# Side-chain recognition between a nanobody and a CopY/TcrY repressor

The target was a copper transport repressor of the CopY/TcrY family, from Eubacteriales.

Target sequence: MKQKIRLTKSEQEIMDVLWKQGEALTSSEIIEFSTNRSWSNTSIHLLLKSLLDKSVIEVDGFKRTTKNYARTFKPSISQYDYFFQENFRGIPLEKRMKFIEAVIQDTSLEELDAIEKIILELQ

Starting nanobody, numbered sequentially along the chain: QLQLVESGGGLVQAGGSLRLSCTASGSPEIWGWFRQGPGKEREFVAFIYISRGSTYYADSVKGRFTISRDNAKNTLYLQMNSLKSEDTAVYYCAAIRSFSEGEIDVWGKGTRVTVSS

Structure prediction before any mutation:
Amino acid sequence: MKQKIRLTKSEQEIMDVLWKQGEALTSSEIIEFSTNRSWSNTSIHLLLKSLLDKSVIEVDGFKRTTKNYARTFKPSISQYDYFFQENFRGIPLEKRMKFIEAVIQDTSLEELDAIEKIILELQ
Amino acid sequence: QLQLVESGGGLVQAGGSLRLSCTASGSPEIWGWFRQGPGKEREFVAFIYISRGSTYYADSVKGRFTISRDNAKNTLYLQMNSLKSEDTAVYYCAAIRSFSEGEIDVWGKGTRVTVSS
């Protein structure tokens, strides 16, 4: 399936950690920062391989460990792009317009000016 | 057992160029170079992710160093251009054999590069 990225629960949990931290992390740091995780730490490298194969993370470099050097990983897709893909891509236009209307109705007056500017730039 | 053998180190003047080679006895999944300068910790230089073809560079060498490989010779190259005295180091070939490993698991013996001013 190439049209939509699908993450398992465990993969989503790892992506949430990576998106939150804002810097590239080793597998050990991902484990450390994953509170209440649903996956075993022995699964970390298989999960990272799956995420690499899905092109949602990439290797950023290496960080020194106590005895060696470990790969670091960072997201290659933003949290917002993933959210858009999961909730909006491929749904009928009428349904997408209902979601857009709901967002606009929850938007402050100050933010509405910014939205108007974005729309004018697209014209 | 995967073995890595470096060559190509030497003495070069600042602004010069040098190409390092690393021949492997097997097929690593991630393959590249680290270096250790005098009194410094060993640091990442450049790596290639074999199955994806992606390359990664430390910021200090971007635009000056190029990593490449020759599949027929099972050899990795590091082309180093516009060399600076700060590039003086022992350069180590390094590899991760398999995705199940999170850390470097094979190191070469190193080849010395000295950049004179």
């Amino acid at each position: 399936m190439k049209q939509k990225i699908r993450l398992t629960k465990s993969e989503q949990e790892i992506m949430d950690v990576l998106w939150k931290q804002g810097e590239a992390l080793t597998s050990s740091e991902i484990i450390e920062f994953s509170t209440n995780r649903s996956w075993s730490n022995t699964s970390i490298h298989l999960l990272l391989k799956s995420l690499l194969d899905k092109s949602v993370i990439e290797v950023d470099g290496f960080k020194r460990t106590t005895k060696n050097y470990a790969r670091t990983f960072k997201p290659s897709i933003s949290q917002y792009d993933y959210f858009f893909q999961e909730n909006f891509r491929g749904i009928p236009l009428e349904k997408r317009m209902k979601f857009i209307e709901a967002v606009i109705q929850d938007t402050s007056l100050e933010e509405l000016d910014a939205i108007e500017k974005i729309i004018l730039e697209l014209q | 057992q995967l073995q890595l053998v470096e060559s190509g180190g030497g003495l070069v003047q600042a602004g010069g160029s040098l190409r390092l080679s690393c021949t492997a006895s097997g097929s690593p999944e991630i393959w590249g170079w680290f270096r250790q300068g005098p009194g410094k910790e060993r640091e990442f230089v450049a790596f290639i992710y074999i199955s994806r073809g992606s390359t990664y560079y430390a910021d200090s060498v971007k635009g000056r160093f190029t990593i490449s490989r020759d599949n027929a010779k099972n050899t990795l190259y590091l082309q180093m251009n516009s060399l600076k005295s700060e590039d003086t180091a022992v350069y180590y070939c390094a590899a991760i054999r398999s995705f199940s490993e999170g850390e470097i698991d094979v190191w070469g013996k190193g080849t010395r590069v000295t950049v004179s001013s």

All structures and effects described here were computed, with outcomes judged from interface scores rather than measured in experiments.

## The binder loop facing the target helix

The first candidate carried phenylalanine in place of Ser100 and was predicted to be tolerated, leaving the starting design as the running best. The serine had only grazed target His45. The phenylalanine lay against target Leu46 and made a backbone hydrogen bond with His45, while binder Phe47 reached target Val59, but these additions brought no net benefit.

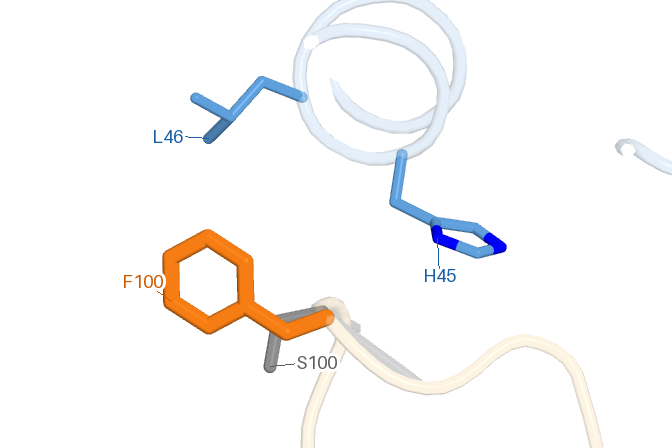
Phenylalanine in place of Ser100 near target His45 and Leu46, with the old side chain gray, the new one orange and target residues blue. Each close-up shows one of several predicted models, with close polar atoms joined by dashes; the description keeps to bonds found in a majority of the models.

Tryptophan in place of Phe99 was computed to be neutral and was not retained. Both rings rested on Lys49 and Leu52 of the target helix. The larger residue exchanged a backbone hydrogen bond to target Arg71 for packing against it, apparently an even trade.

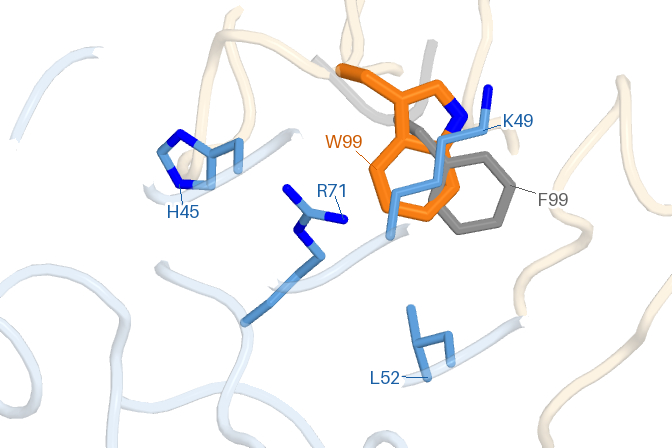
Tryptophan in place of Phe99, with target His45, Lys49, Leu52 and Arg71.

A candidate combining phenylalanine in place of Ser100 with valine in place of Glu101 was superior by the score and became the running best. Phe100 again met target Leu46, and Val101 kept the glutamate's backbone hydrogen bond to target Arg71. Since the phenylalanine alone had made little difference, the gain presumably arose from the valine or from the pairing; the contacts did not settle which.

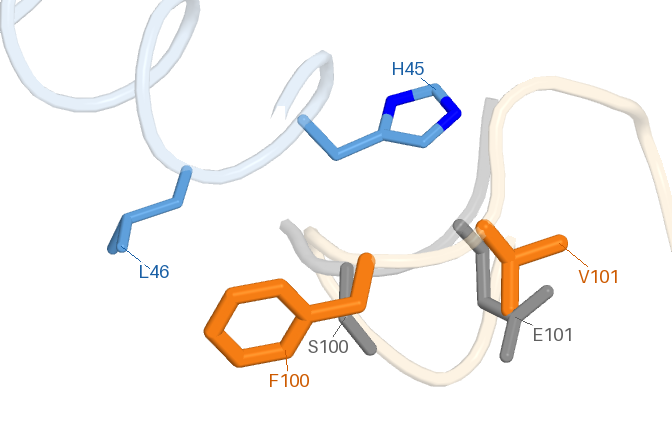
Phenylalanine and valine in place of Ser100 and Glu101, beside target His45 and Leu46.

## Contacts around target Leu52 and Phe62

Phenylalanine in place of Arg52, together with glutamine in place of Ile104, was predicted to be severely damaging. Arg52 had touched target Leu52 and hydrogen-bonded to its backbone. Ile104 had leaned on target Phe62 while making backbone hydrogen bonds with target Asn68 and Tyr69. No reliable binding arrangement emerged for this candidate, and the loss could not be assigned to either swap alone.

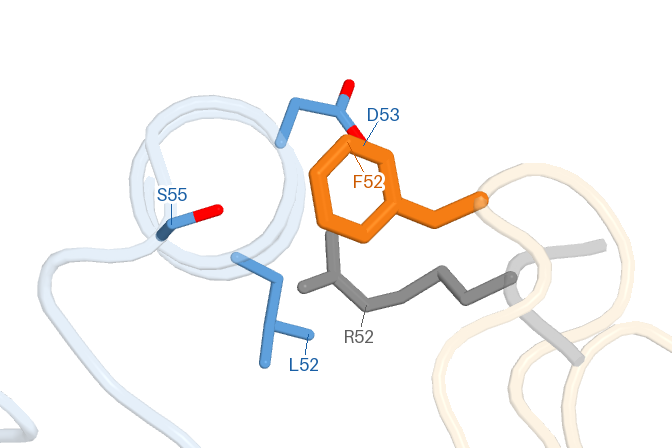
Phenylalanine in place of Arg52, with target Leu52, Asp53 and Ser55.

Leucine in place of Ile104 was computed to be unfavorable. It preserved the contact with target Phe62 and the backbone bonds; elsewhere, binder Arg52 lost its packing against target Leu52, and binder Phe100 reached target His45. Because these isomers differ in where they branch, side-chain shape may have mattered.

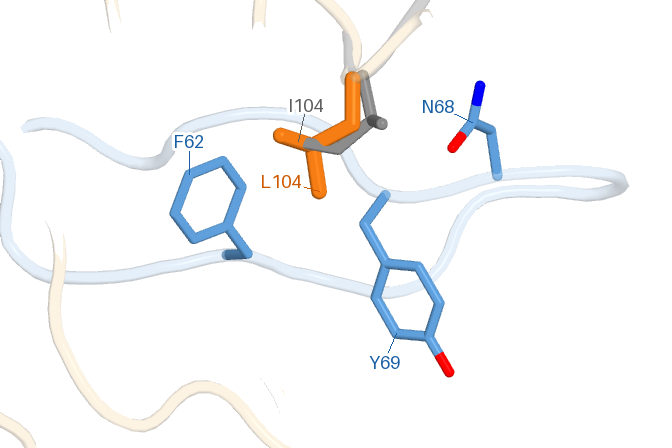
Leucine in place of Ile104, with target Phe62, Asn68 and Tyr69.

With tyrosine in place of Arg52, the candidate was about equal by the score, and the running best stood. The arginine's contacts with target Leu52 gave way to hydrogen bonds with target Lys49 and Asp53, plus packing against Asp53. One set of polar contacts at the helix end seemed able to replace another.

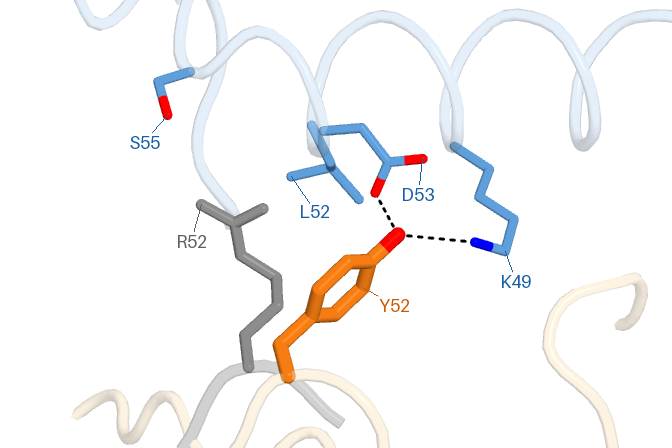
Tyrosine in place of Arg52, near target Lys49, Leu52, Asp53 and Ser55.

Asparagine in place of Ile104 was computed to be strongly unfavorable, and the complex could not be modelled with confidence. An amide is costly to remove from water and probably made a poor substitute for hydrocarbon against target Phe62. This suggested that glutamine at the same position could have sufficed to spoil the earlier double swap.

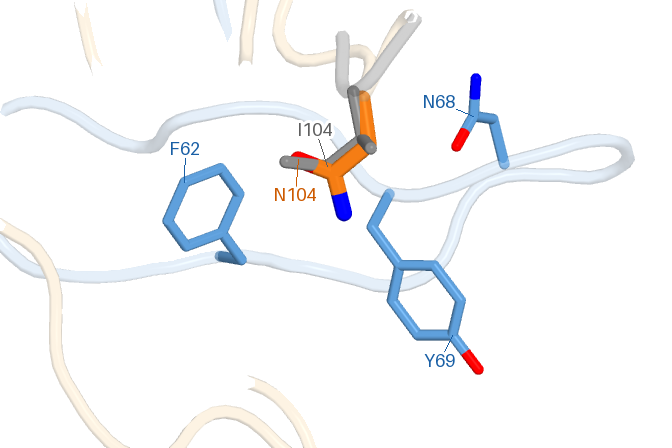
Asparagine in place of Ile104, overlaid on the earlier design's pose, with target Phe62, Asn68 and Tyr69.

The candidate with methionine in place of Ile104 was inferior by the score. Contacts with target Phe62, Asn68 and Tyr69 persisted, and binder Phe100 gained one with target His45, so nothing visibly broke. Methionine is nonpolar but flexible, and may have paid more than isoleucine to hold one conformation.

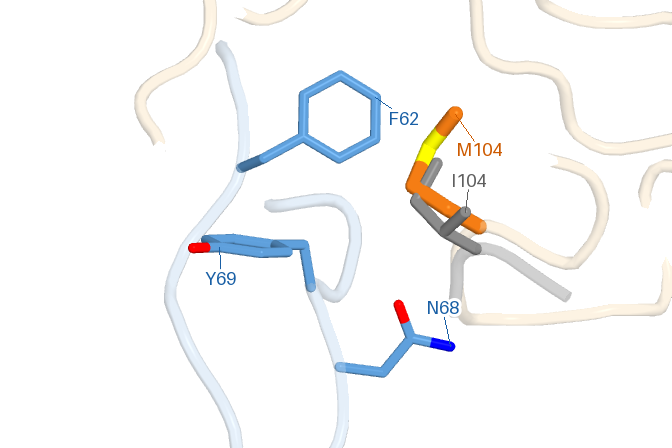
Methionine in place of Ile104, beside target Phe62, Asn68 and Tyr69.

## The target strands around Val59 and Arg71

Glutamine in place of Tyr56, paired with asparagine in place of Gly102, was predicted to be damaging. The tyrosine had rested on target Val59, whereas glutamine only skimmed target Glu58, Val59 and Asp60. Asn102 kept the main-chain pairing with target Arg71 and added hydrogen bonds to target Ser27, His45 and Arg71. Lost ring packing or lost glycine flexibility may have outweighed those bonds, but neither swap was examined alone.

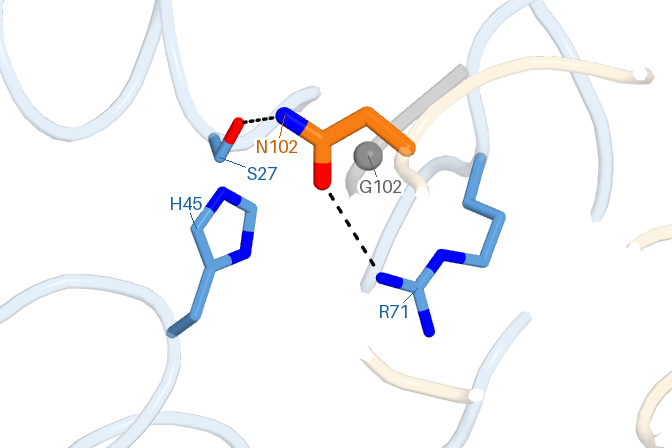
Asparagine in place of Gly102, with target Ser27, His45 and Arg71.

Aspartate in place of Ile96 and histidine in place of Glu103 gave a candidate far inferior by the score. Ile96 had lain against target Arg71, while Glu103 had hydrogen-bonded to target Thr65 and stretched along Asn68, Tyr69 and Ala70. An aspartate might be expected to pair with the arginine, yet no dependable complex was predicted. Burying a charge, losing the glutamate's contacts, or both could have been responsible.

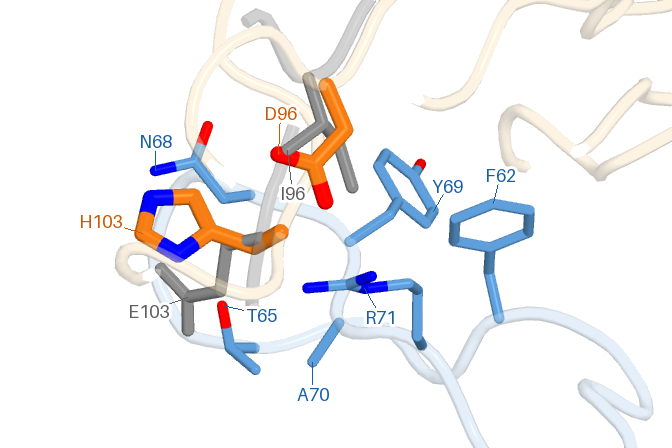
Aspartate and histidine in place of Ile96 and Glu103, with target Phe62, Thr65, Asn68, Tyr69, Ala70 and Arg71.

Alanine in place of Pro28 was predicted to be tolerated, without displacing the running best. Neither residue made a lasting contact with the target, which was consistent with the indifference. Binder Phe100 again reached target His45, to no evident advantage.

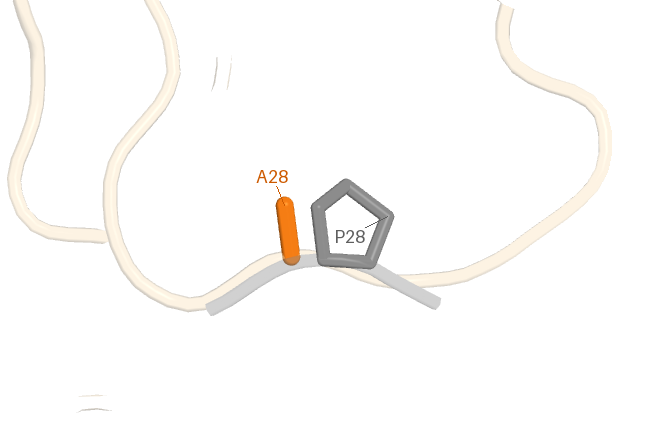
Alanine in place of Pro28, with no target residue near enough to be drawn.

Phenylalanine in place of Ile30 was computed to be favorable and joined Phe100 and Val101 in the running best. Isoleucine had touched only target Arg71, whereas the ring spanned Arg71 and Val59. Binder Ile96 also gained contact with target Phe62, binder Phe99 met target Phe73, and binder Phe100 formed a backbone hydrogen bond with target His45. The broader side chain probably filled space over the strands and helped its neighbors settle.

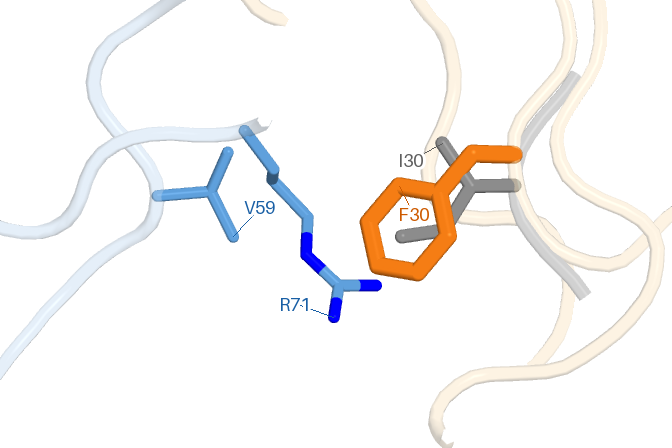
Phenylalanine in place of Ile30, with target Val59 and Arg71.

## The strand edge at target Tyr69

Aspartate in place of Glu103 was inferior by the score. The shorter side chain still lay along target Asn68, Tyr69 and Ala70, but lost the hydrogen bonds that glutamate now made to target Thr65 and Asn68. Binder Ile96 and Phe99 also lost their recently gained packing, and new hydrogen bonds from binder Tyr49 and Arg52 did not compensate. With charge unchanged, reach was the likely issue.

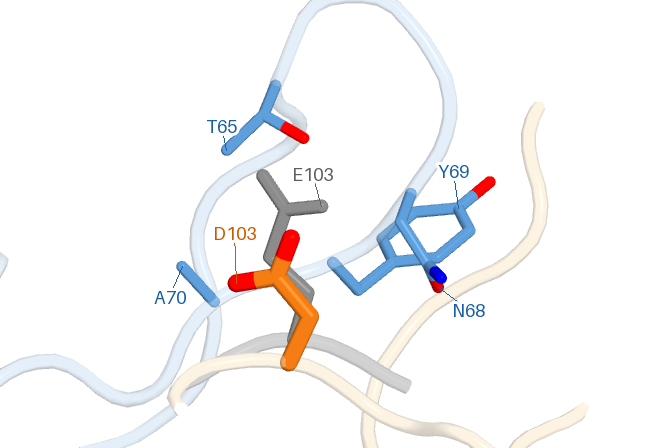
Aspartate in place of Glu103, beside target Thr65, Asn68, Tyr69 and Ala70.

Valine in place of Ile104 was predicted to be tolerated, although the running best kept isoleucine. Valine maintained the contact with target Phe62 and the backbone bonds to Asn68 and Tyr69, just as leucine and methionine had. Unlike them, it shares isoleucine's branch at the beta carbon. Such branching favors an extended backbone and plausibly supported pairing with the target strand.

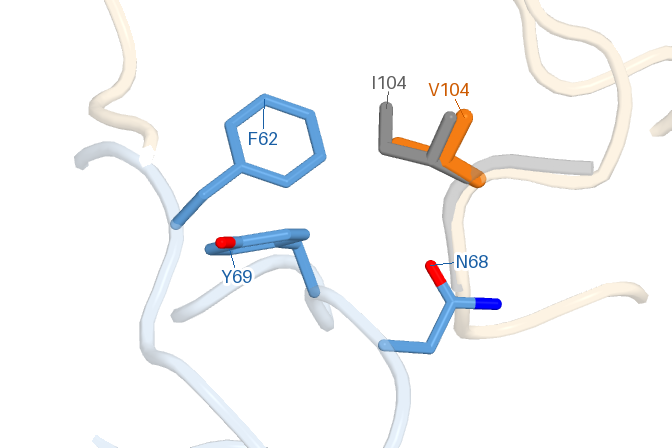
Valine in place of Ile104, near target Phe62, Asn68 and Tyr69.

## The faces of the target strand and helix

Phenylalanine in place of Tyr56 was predicted to be advantageous and entered the running best. Where tyrosine had met only target Val59, phenylalanine lay along Val59, Asp60, Gly61 and Phe62, although binder Phe99 lost touch with target Phe73. Removing the hydroxyl probably let the ring sit closer to the strand, where the glycine left room.

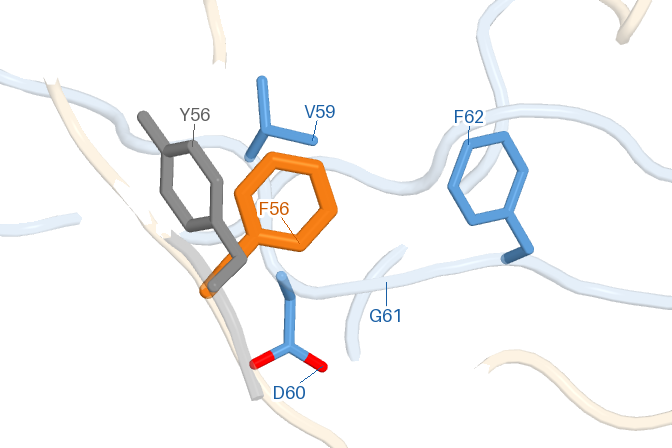
Phenylalanine in place of Tyr56, with target Val59, Asp60, Gly61 and Phe62.

Threonine in place of Phe99 was computed to be unfavorable. The ring had covered target His45, Leu48, Lys49 and Leu52; threonine reached only Leu46 and Lys49, and the backbone hydrogen bond to target Arg71 disappeared. Binder Phe30 and Tyr49 gained helix contacts, but losses elsewhere included the salt bridge from binder Arg52 to target Asp53. The helix face appeared to need a large ring.

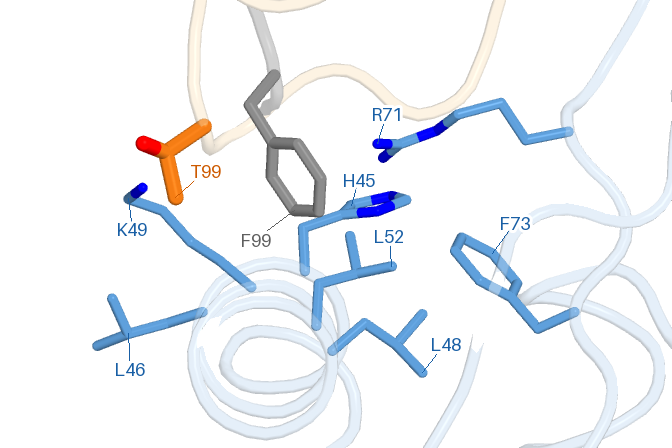
Threonine in place of Phe99, with target His45, Leu46, Leu48, Lys49, Leu52, Arg71 and Phe73.

## The interface as a whole

The best design overall carried phenylalanine in place of Ile30, Tyr56 and Ser100, and valine in place of Glu101. It was far superior to the start by the score, and its interface was predicted with confidence.

Final sequence: QLQLVESGGGLVQAGGSLRLSCTASGSPEFWGWFRQGPGKEREFVAFIYISRGSTFYADSVKGRFTISRDNAKNTLYLQMNSLKSEDTAVYYCAAIRSFFVGEIDVWGKGTRVTVSS

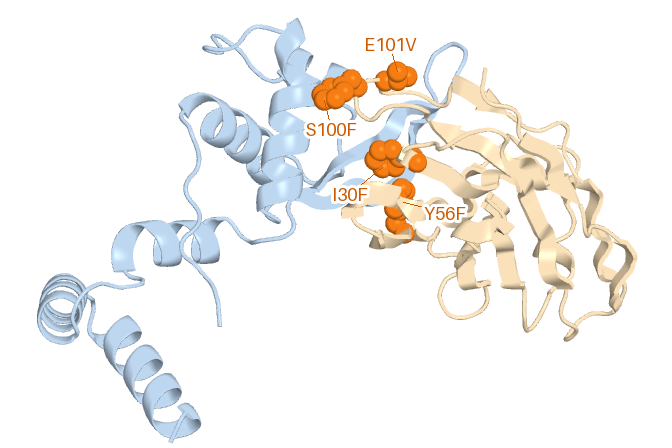
The final complex, with the target pale blue, the binder pale orange and side chains that differ from the start as orange spheres.

The predictions favored a binder that paired its main chain with target Arg71 and Tyr69, through Gly102 and Ile104, and surrounded that pairing with nonpolar packing. Binder position 104 called for a nonpolar, beta-branched residue, either isoleucine or valine, and position 103 for the reach of glutamate. Phenylalanine was preferred at binder positions 30 and 56, over the target strands. The helix was best served by a large aromatic residue at binder position 99, followed by Phe100 and Val101 together. Binder position 52 accepted arginine or tyrosine.

The same predictions argued against asparagine, leucine or methionine at position 104, and against shortening the side chains at 99 or 103. They also disfavored Gln56 with Asn102, Asp96 with His103, and Phe52 with Gln104, each examined only as a pair. Extra hydrogen bonds alone were a poor guide to predicted binding, which seemed to depend more on side-chain shape and reach.